Biochemist: Which surface does this minibinder cover on its target, the ubiquitin-like domain-containing protein from Rummeliibacillus?

The target sequence is: MNHKRVTIDFMQSGGGNYDIAISQKMTVKQLLQSLAASLHTSIDLNSVIKLPLKQKTMMPEDRFMDYSISNGELLVVYSEQDKKGES

The 94-residue binder starts as: SEEELEEVLEEALSSHPPVILRKDGKTYYIIYDEETKYIFVFERVGFEFILKSVADVSGGEGKEIPLEEVNEDHFPKSLKEFLEKAKKVREENQ

Structural biologist: It covers an exposed strand and the neighboring helix. The binder's first strand pairs with the target strand, while its second and third strands lie against the helix. All structures and binding changes here are computed, not measured.

Biochemist: The first round is E64T, at a binder loop glutamate that grazes target His40. Does it damage the interface?

Structural biologist: No, binding is predicted to hold. Thr64 makes no lasting target contact, suggesting that the brush with His40 matters little. The starting design remains our reference, the best so far, on which each new round builds.

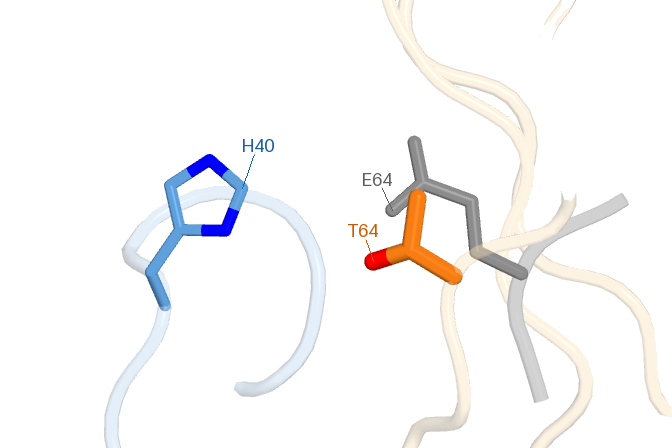
E64T near target His40, with the old side chain gray, the new one orange and target residues blue. Each close-up shows one of several predicted models, with close polar atoms joined by dashes; the discussion ignores those that don't recur across predictions.

Biochemist: Binder Val19 rests against target Met26 and Leu31, and binder Arg22 pairs backbones with target Asp19. Tell me whether V19I/R22H affects binding.

Structural biologist: It doesn't appear to in the predictions, so the reference stays. Ile19 additionally reaches target Ile20, while His22 loses the backbone hydrogen bond and only skims Asp19. A gain could be offsetting a loss, but the replacements aren't tested separately.

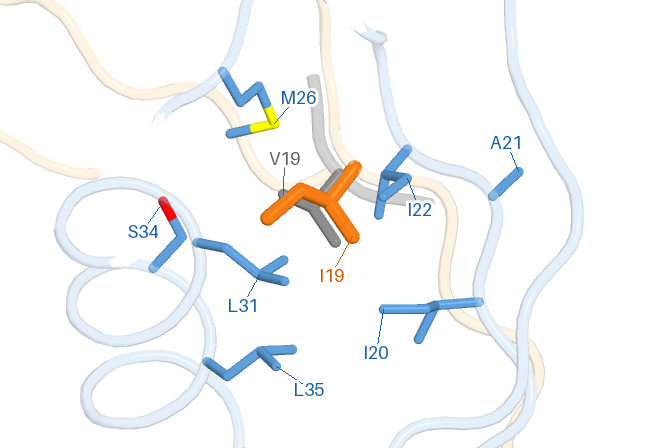
V19I among target Ile20, Ile22, Met26, Leu31 and their neighbors.

Biochemist: Ile30, on the binder's second strand, sits against Ser34 and Ser38 of the target helix. Is I30F worse than the reference?

Structural biologist: Yes, predicted binding is far worse, and Ile30 stays. The variant can't be placed reliably, so its contacts are unknown. Possibly the aromatic ring is too bulky to fit between sheet and helix.

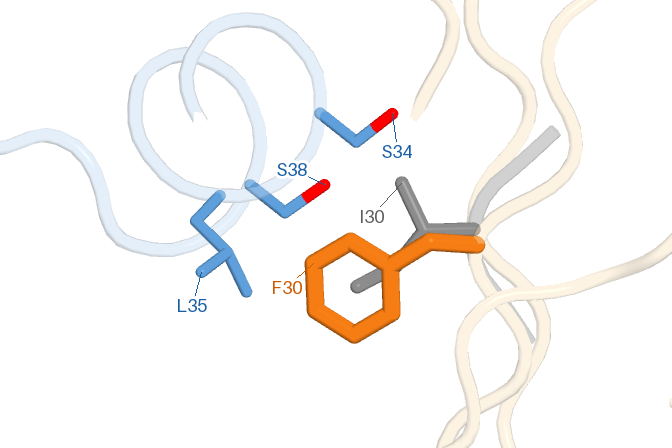
I30F with target Ser34, Leu35 and Ser38.

Biochemist: Would I30R, replacing that same isoleucine beside the two serines, damage the interface?

Structural biologist: Yes, binding is expected to suffer greatly, and it is dropped. Again no dependable arrangement emerges. Since both an aromatic and a long charged side chain fare badly, I infer that this spot suits a compact, nonpolar one.

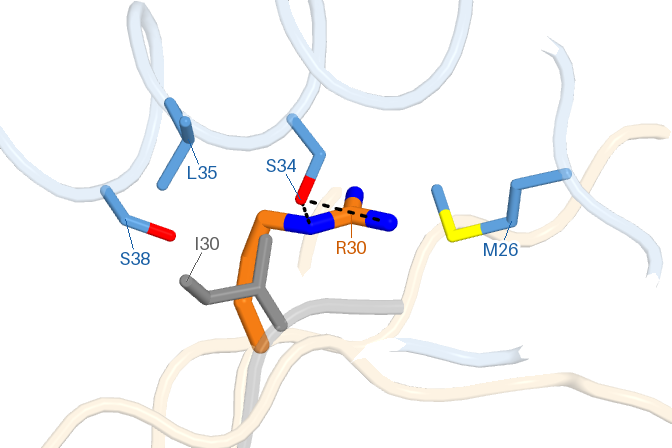
I30R with target Met26, Ser34, Leu35 and Ser38.

Biochemist: Pro18, in the binder's first strand, leans on target His3 and has a backbone hydrogen bond to it. Does P18S affect binding?

Structural biologist: It seems to: predicted binding improves greatly, making this the reference. Ser18 hydrogen-bonds to His3 and pairs backbones with target Ser23. Proline lacks an amide hydrogen, so replacing it probably lets the strand pairing extend.

Elsewhere, binder Glu10 gains a salt bridge to target Arg5, binder His16 gains a backbone hydrogen bond to Ser23, and binder Pro17 shifts from Ser23 to target Met26.

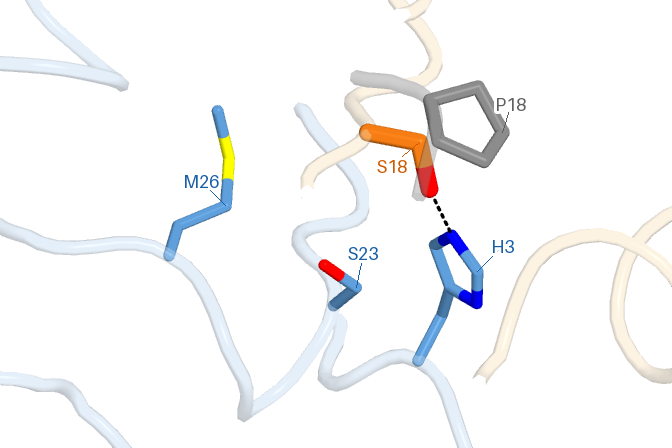
P18S with target His3, Ser23 and Met26.

Biochemist: S18R replaces that serine, now bonded to target His3 and Ser23. Is it worse than the reference?

Structural biologist: No, they're comparable in the model, and Ser18 stays. Arg18 lies against His3 without the hydrogen bond but keeps the Ser23 pairing, which may be what counts. The new Glu10 and His16 bonds disappear, as does a contact between binder Pro17 and target Gln30.

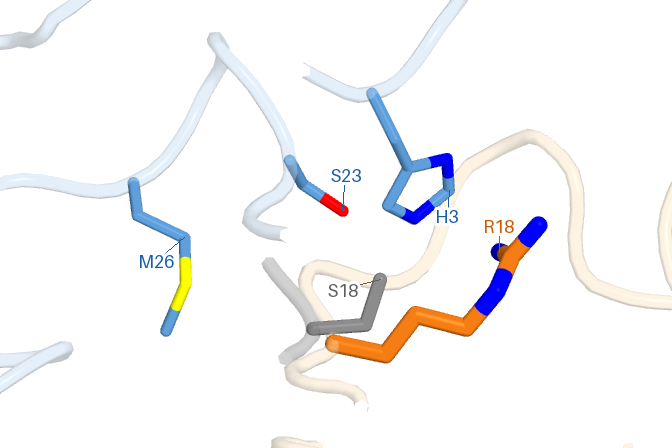
S18R with target His3, Ser23 and Met26.

Biochemist: Can you tell me whether S18D, at the same serine between His3 and Ser23, harms the interface?

Structural biologist: Binding is expected to hold, leaving the reference unchanged. Asp18 touches and hydrogen-bonds to target His3 and still pairs with Ser23, although binder His16 loses its backbone bond. Tolerance of either charge points toward the backbone as the important part.

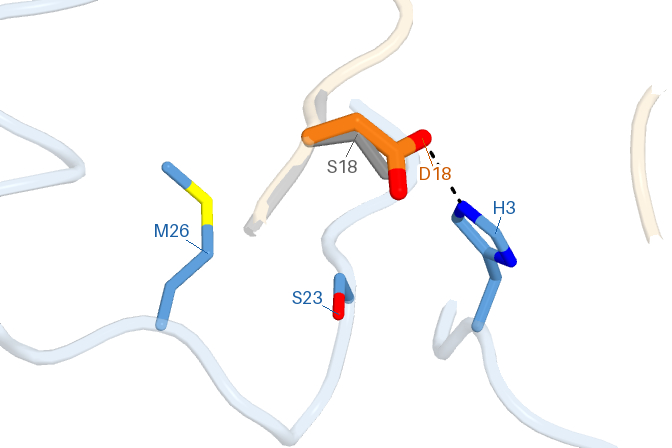
S18D with target His3, Ser23 and Met26.

Biochemist: Ser15, in the binder's first helix, has a backbone hydrogen bond to target Lys25. Tell me whether S15G changes binding.

Structural biologist: It isn't predicted to, so Ser15 stays. Gly15 makes the same bond, which evidently needs no serine side chain.

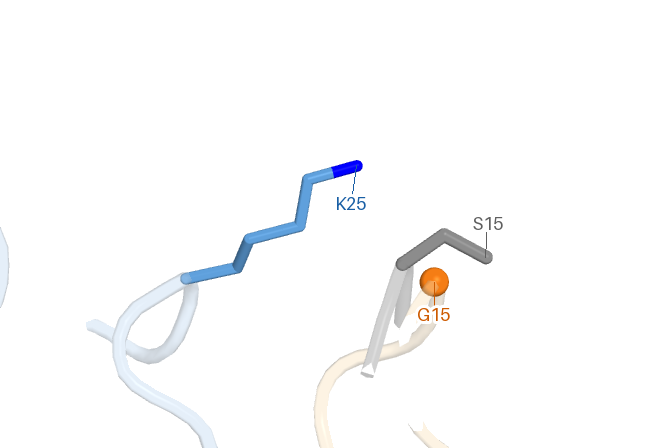
S15G beside target Lys25.

Biochemist: V8E/E72S changes Val8 in the binder's first helix and Glu72 in a binder loop, neither in steady contact with the target. Is that variant worse?

Structural biologist: No, it's predicted to bind better, and both replacements enter the reference. Neither new residue engages the target. Binder Ser14 gains a backbone hydrogen bond to target Lys25, while the binder's Glu10 salt bridge and His16 backbone bond go. These contacts don't explain the gain, and neither replacement can be credited alone.

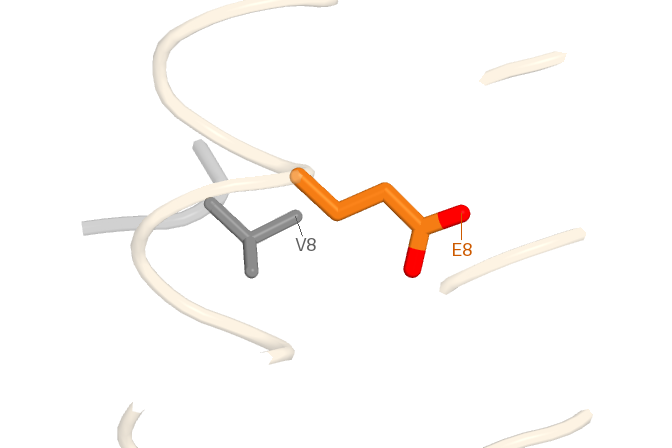
V8E, with no target residue close enough to be drawn.

Biochemist: Glu34, in a binder loop, hydrogen-bonds to target Gln30. Does E34K damage the interface?

Structural biologist: Yes, modelled binding suffers, so Glu34 stays. Lys34 only brushes Gln30, and binder Ser15 loses its backbone bond to target Lys25. Glutamate can accept a hydrogen bond from the glutamine amide, whereas lysine's side chain cannot, which may explain the decline.

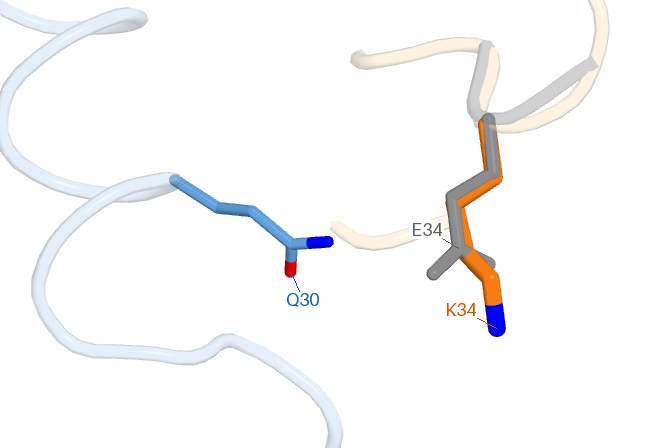
E34K beside target Gln30.

Biochemist: Binder His16, in a loop, lightly touches target Ser23 and Lys25. Does H16Y affect binding?

Structural biologist: Not appreciably in the predictions, and the reference stands. Tyr16 just grazes Ser23, and binder Ser15 loses its bond to Lys25. Neither ring seems to engage the target enough to matter.

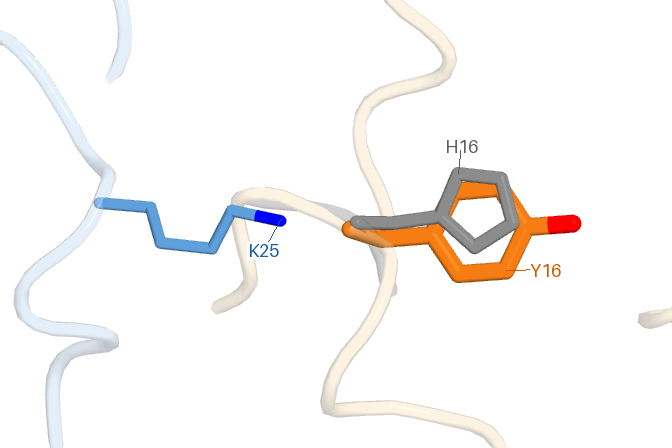
H16Y near target Lys25.

Biochemist: E34R replaces the binder glutamate bonded to target Gln30. Is it worse than the reference?

Structural biologist: Yes, it's predicted to be worse and is set aside. Arg34 merely skims target Lys25 and Gln30. The binder also loses Ser15's bond to Lys25 and Pro17's contact with Gln30. Both positive replacements remove an acceptor, and repulsion from Lys25 might add to the cost.

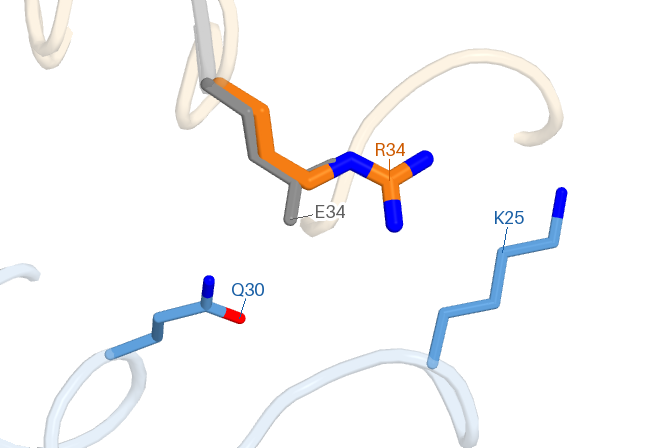
E34R with target Lys25 and Gln30.

Biochemist: Binder Ser18 still bonds to target His3 and pairs with Ser23. Would S18T harm the interface?

Structural biologist: No, computed binding holds, and serine is retained. Thr18 keeps both interactions, though binder Ser15's bond to Lys25 goes. Serine, arginine, aspartate and threonine all offer the amide hydrogen that proline lacks, a likely reason they behave alike.

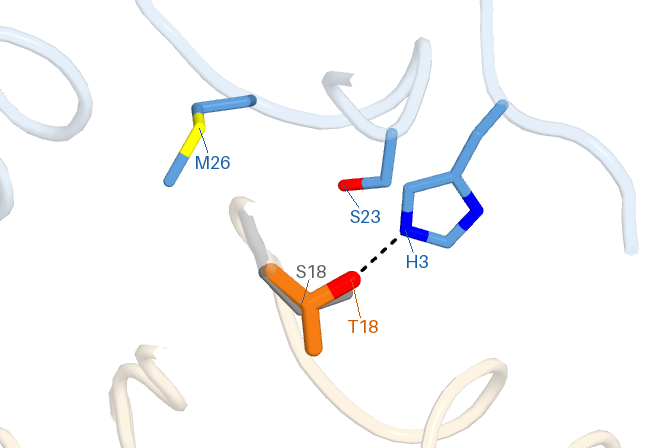
S18T with target His3, Ser23 and Met26.

Biochemist: Binder Ser14, in the first helix, has a backbone bond to target Lys25, and binder Val57, in a loop, rests on target Gln33. Tell me whether S14N/V57Q affects binding.

Structural biologist: The model suggests not, and neither is carried forward. Both new residues preserve those contacts. Binder Ser18 gains a backbone bond to target His3, while binder Ser15 and Gly60 lose theirs to Lys25 and Gln33, respectively. The changes may be minor or may cancel.

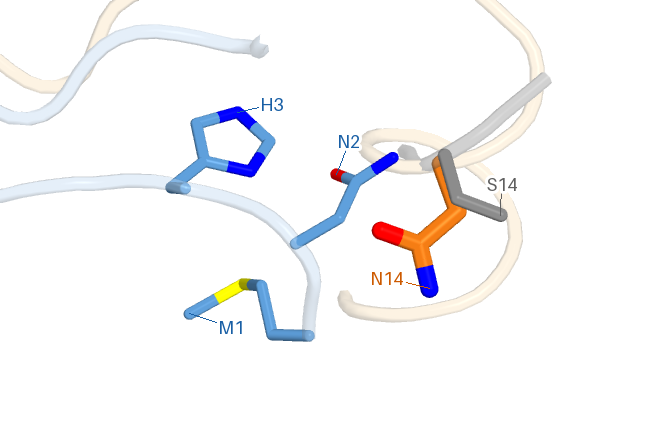
S14N with target Met1, Asn2 and His3.

Biochemist: Pro17, in the loop before the binder's first strand, nestles against target Lys25, Met26 and Gln30. Is P17N worse than the reference?

Structural biologist: Yes, predicted binding is worse, so Pro17 stays. Asn17 keeps the Met26 contact and hydrogen-bonds to Gln30, but no longer fits closely against Lys25 or Gln30. The ring's shape and rigidity are probably worth more than that new bond.

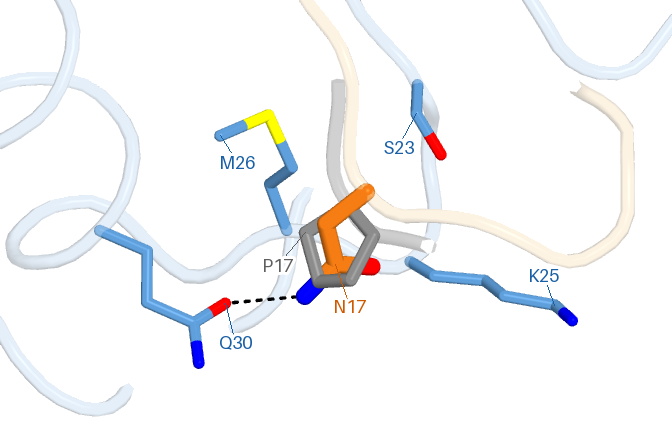
P17N with target Ser23, Lys25, Met26 and Gln30.

Biochemist: Ala12, in the binder's first helix, has no persistent target contact. Does A12L damage the interface?

Structural biologist: No, it's predicted to benefit binding and joins the reference. Leu12 makes no lasting target contact either, and binder Ser15 loses its bond to Lys25, so the contacts offer no explanation. Leucine might help seat the helix within the binder, but that is conjecture.

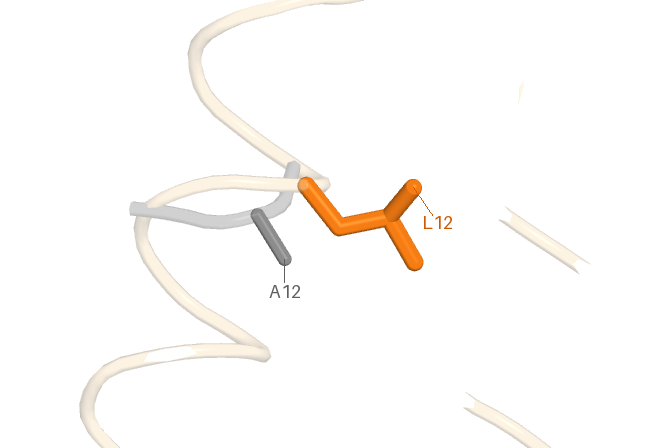
A12L, with no target residue close enough to be drawn.

Biochemist: Which design comes out best overall?

Structural biologist: The one carrying V8E/A12L/P18S/E72S. Its predicted binding is far better than the start's, and its interface is modelled with confidence.

Its sequence is: SEEELEEELEELLSSHPSVILRKDGKTYYIIYDEETKYIFVFERVGFEFILKSVADVSGGEGKEIPLEEVNSDHFPKSLKEFLEKAKKVREENQ

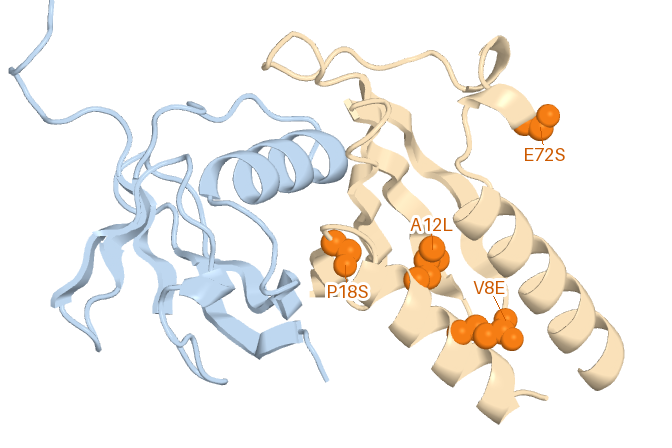
The whole final complex, with the target pale blue, the binder pale orange and side chains that differ from the start as orange spheres.

Biochemist: So what does this target want from a binder?

Structural biologist: The predictions favor an extended strand pairing, with binder positions 18, 20 and 22 bonded through the backbone to target Ser23, Ala21 and Asp19. Position 18 accepts varied polar or charged side chains. Alongside, binder Val19 and Leu21 supply nonpolar surface against target Tyr18, Ile20, Ile22, Met26 and Leu31.

Against the target helix, they favor a compact aliphatic residue like binder Ile30 facing Ser34 and Ser38, with binder Tyr32, Ile39 and Val41 also covering that helix. Near target Gln30, they favor the binder's Pro17 ring and a hydrogen-bond acceptor like Glu34. Replacements away from the interface can help too, for unclear reasons.

In the binder, they argue against proline at 18, phenylalanine or arginine at 30, positive charge at 34, and trading Pro17 for asparagine.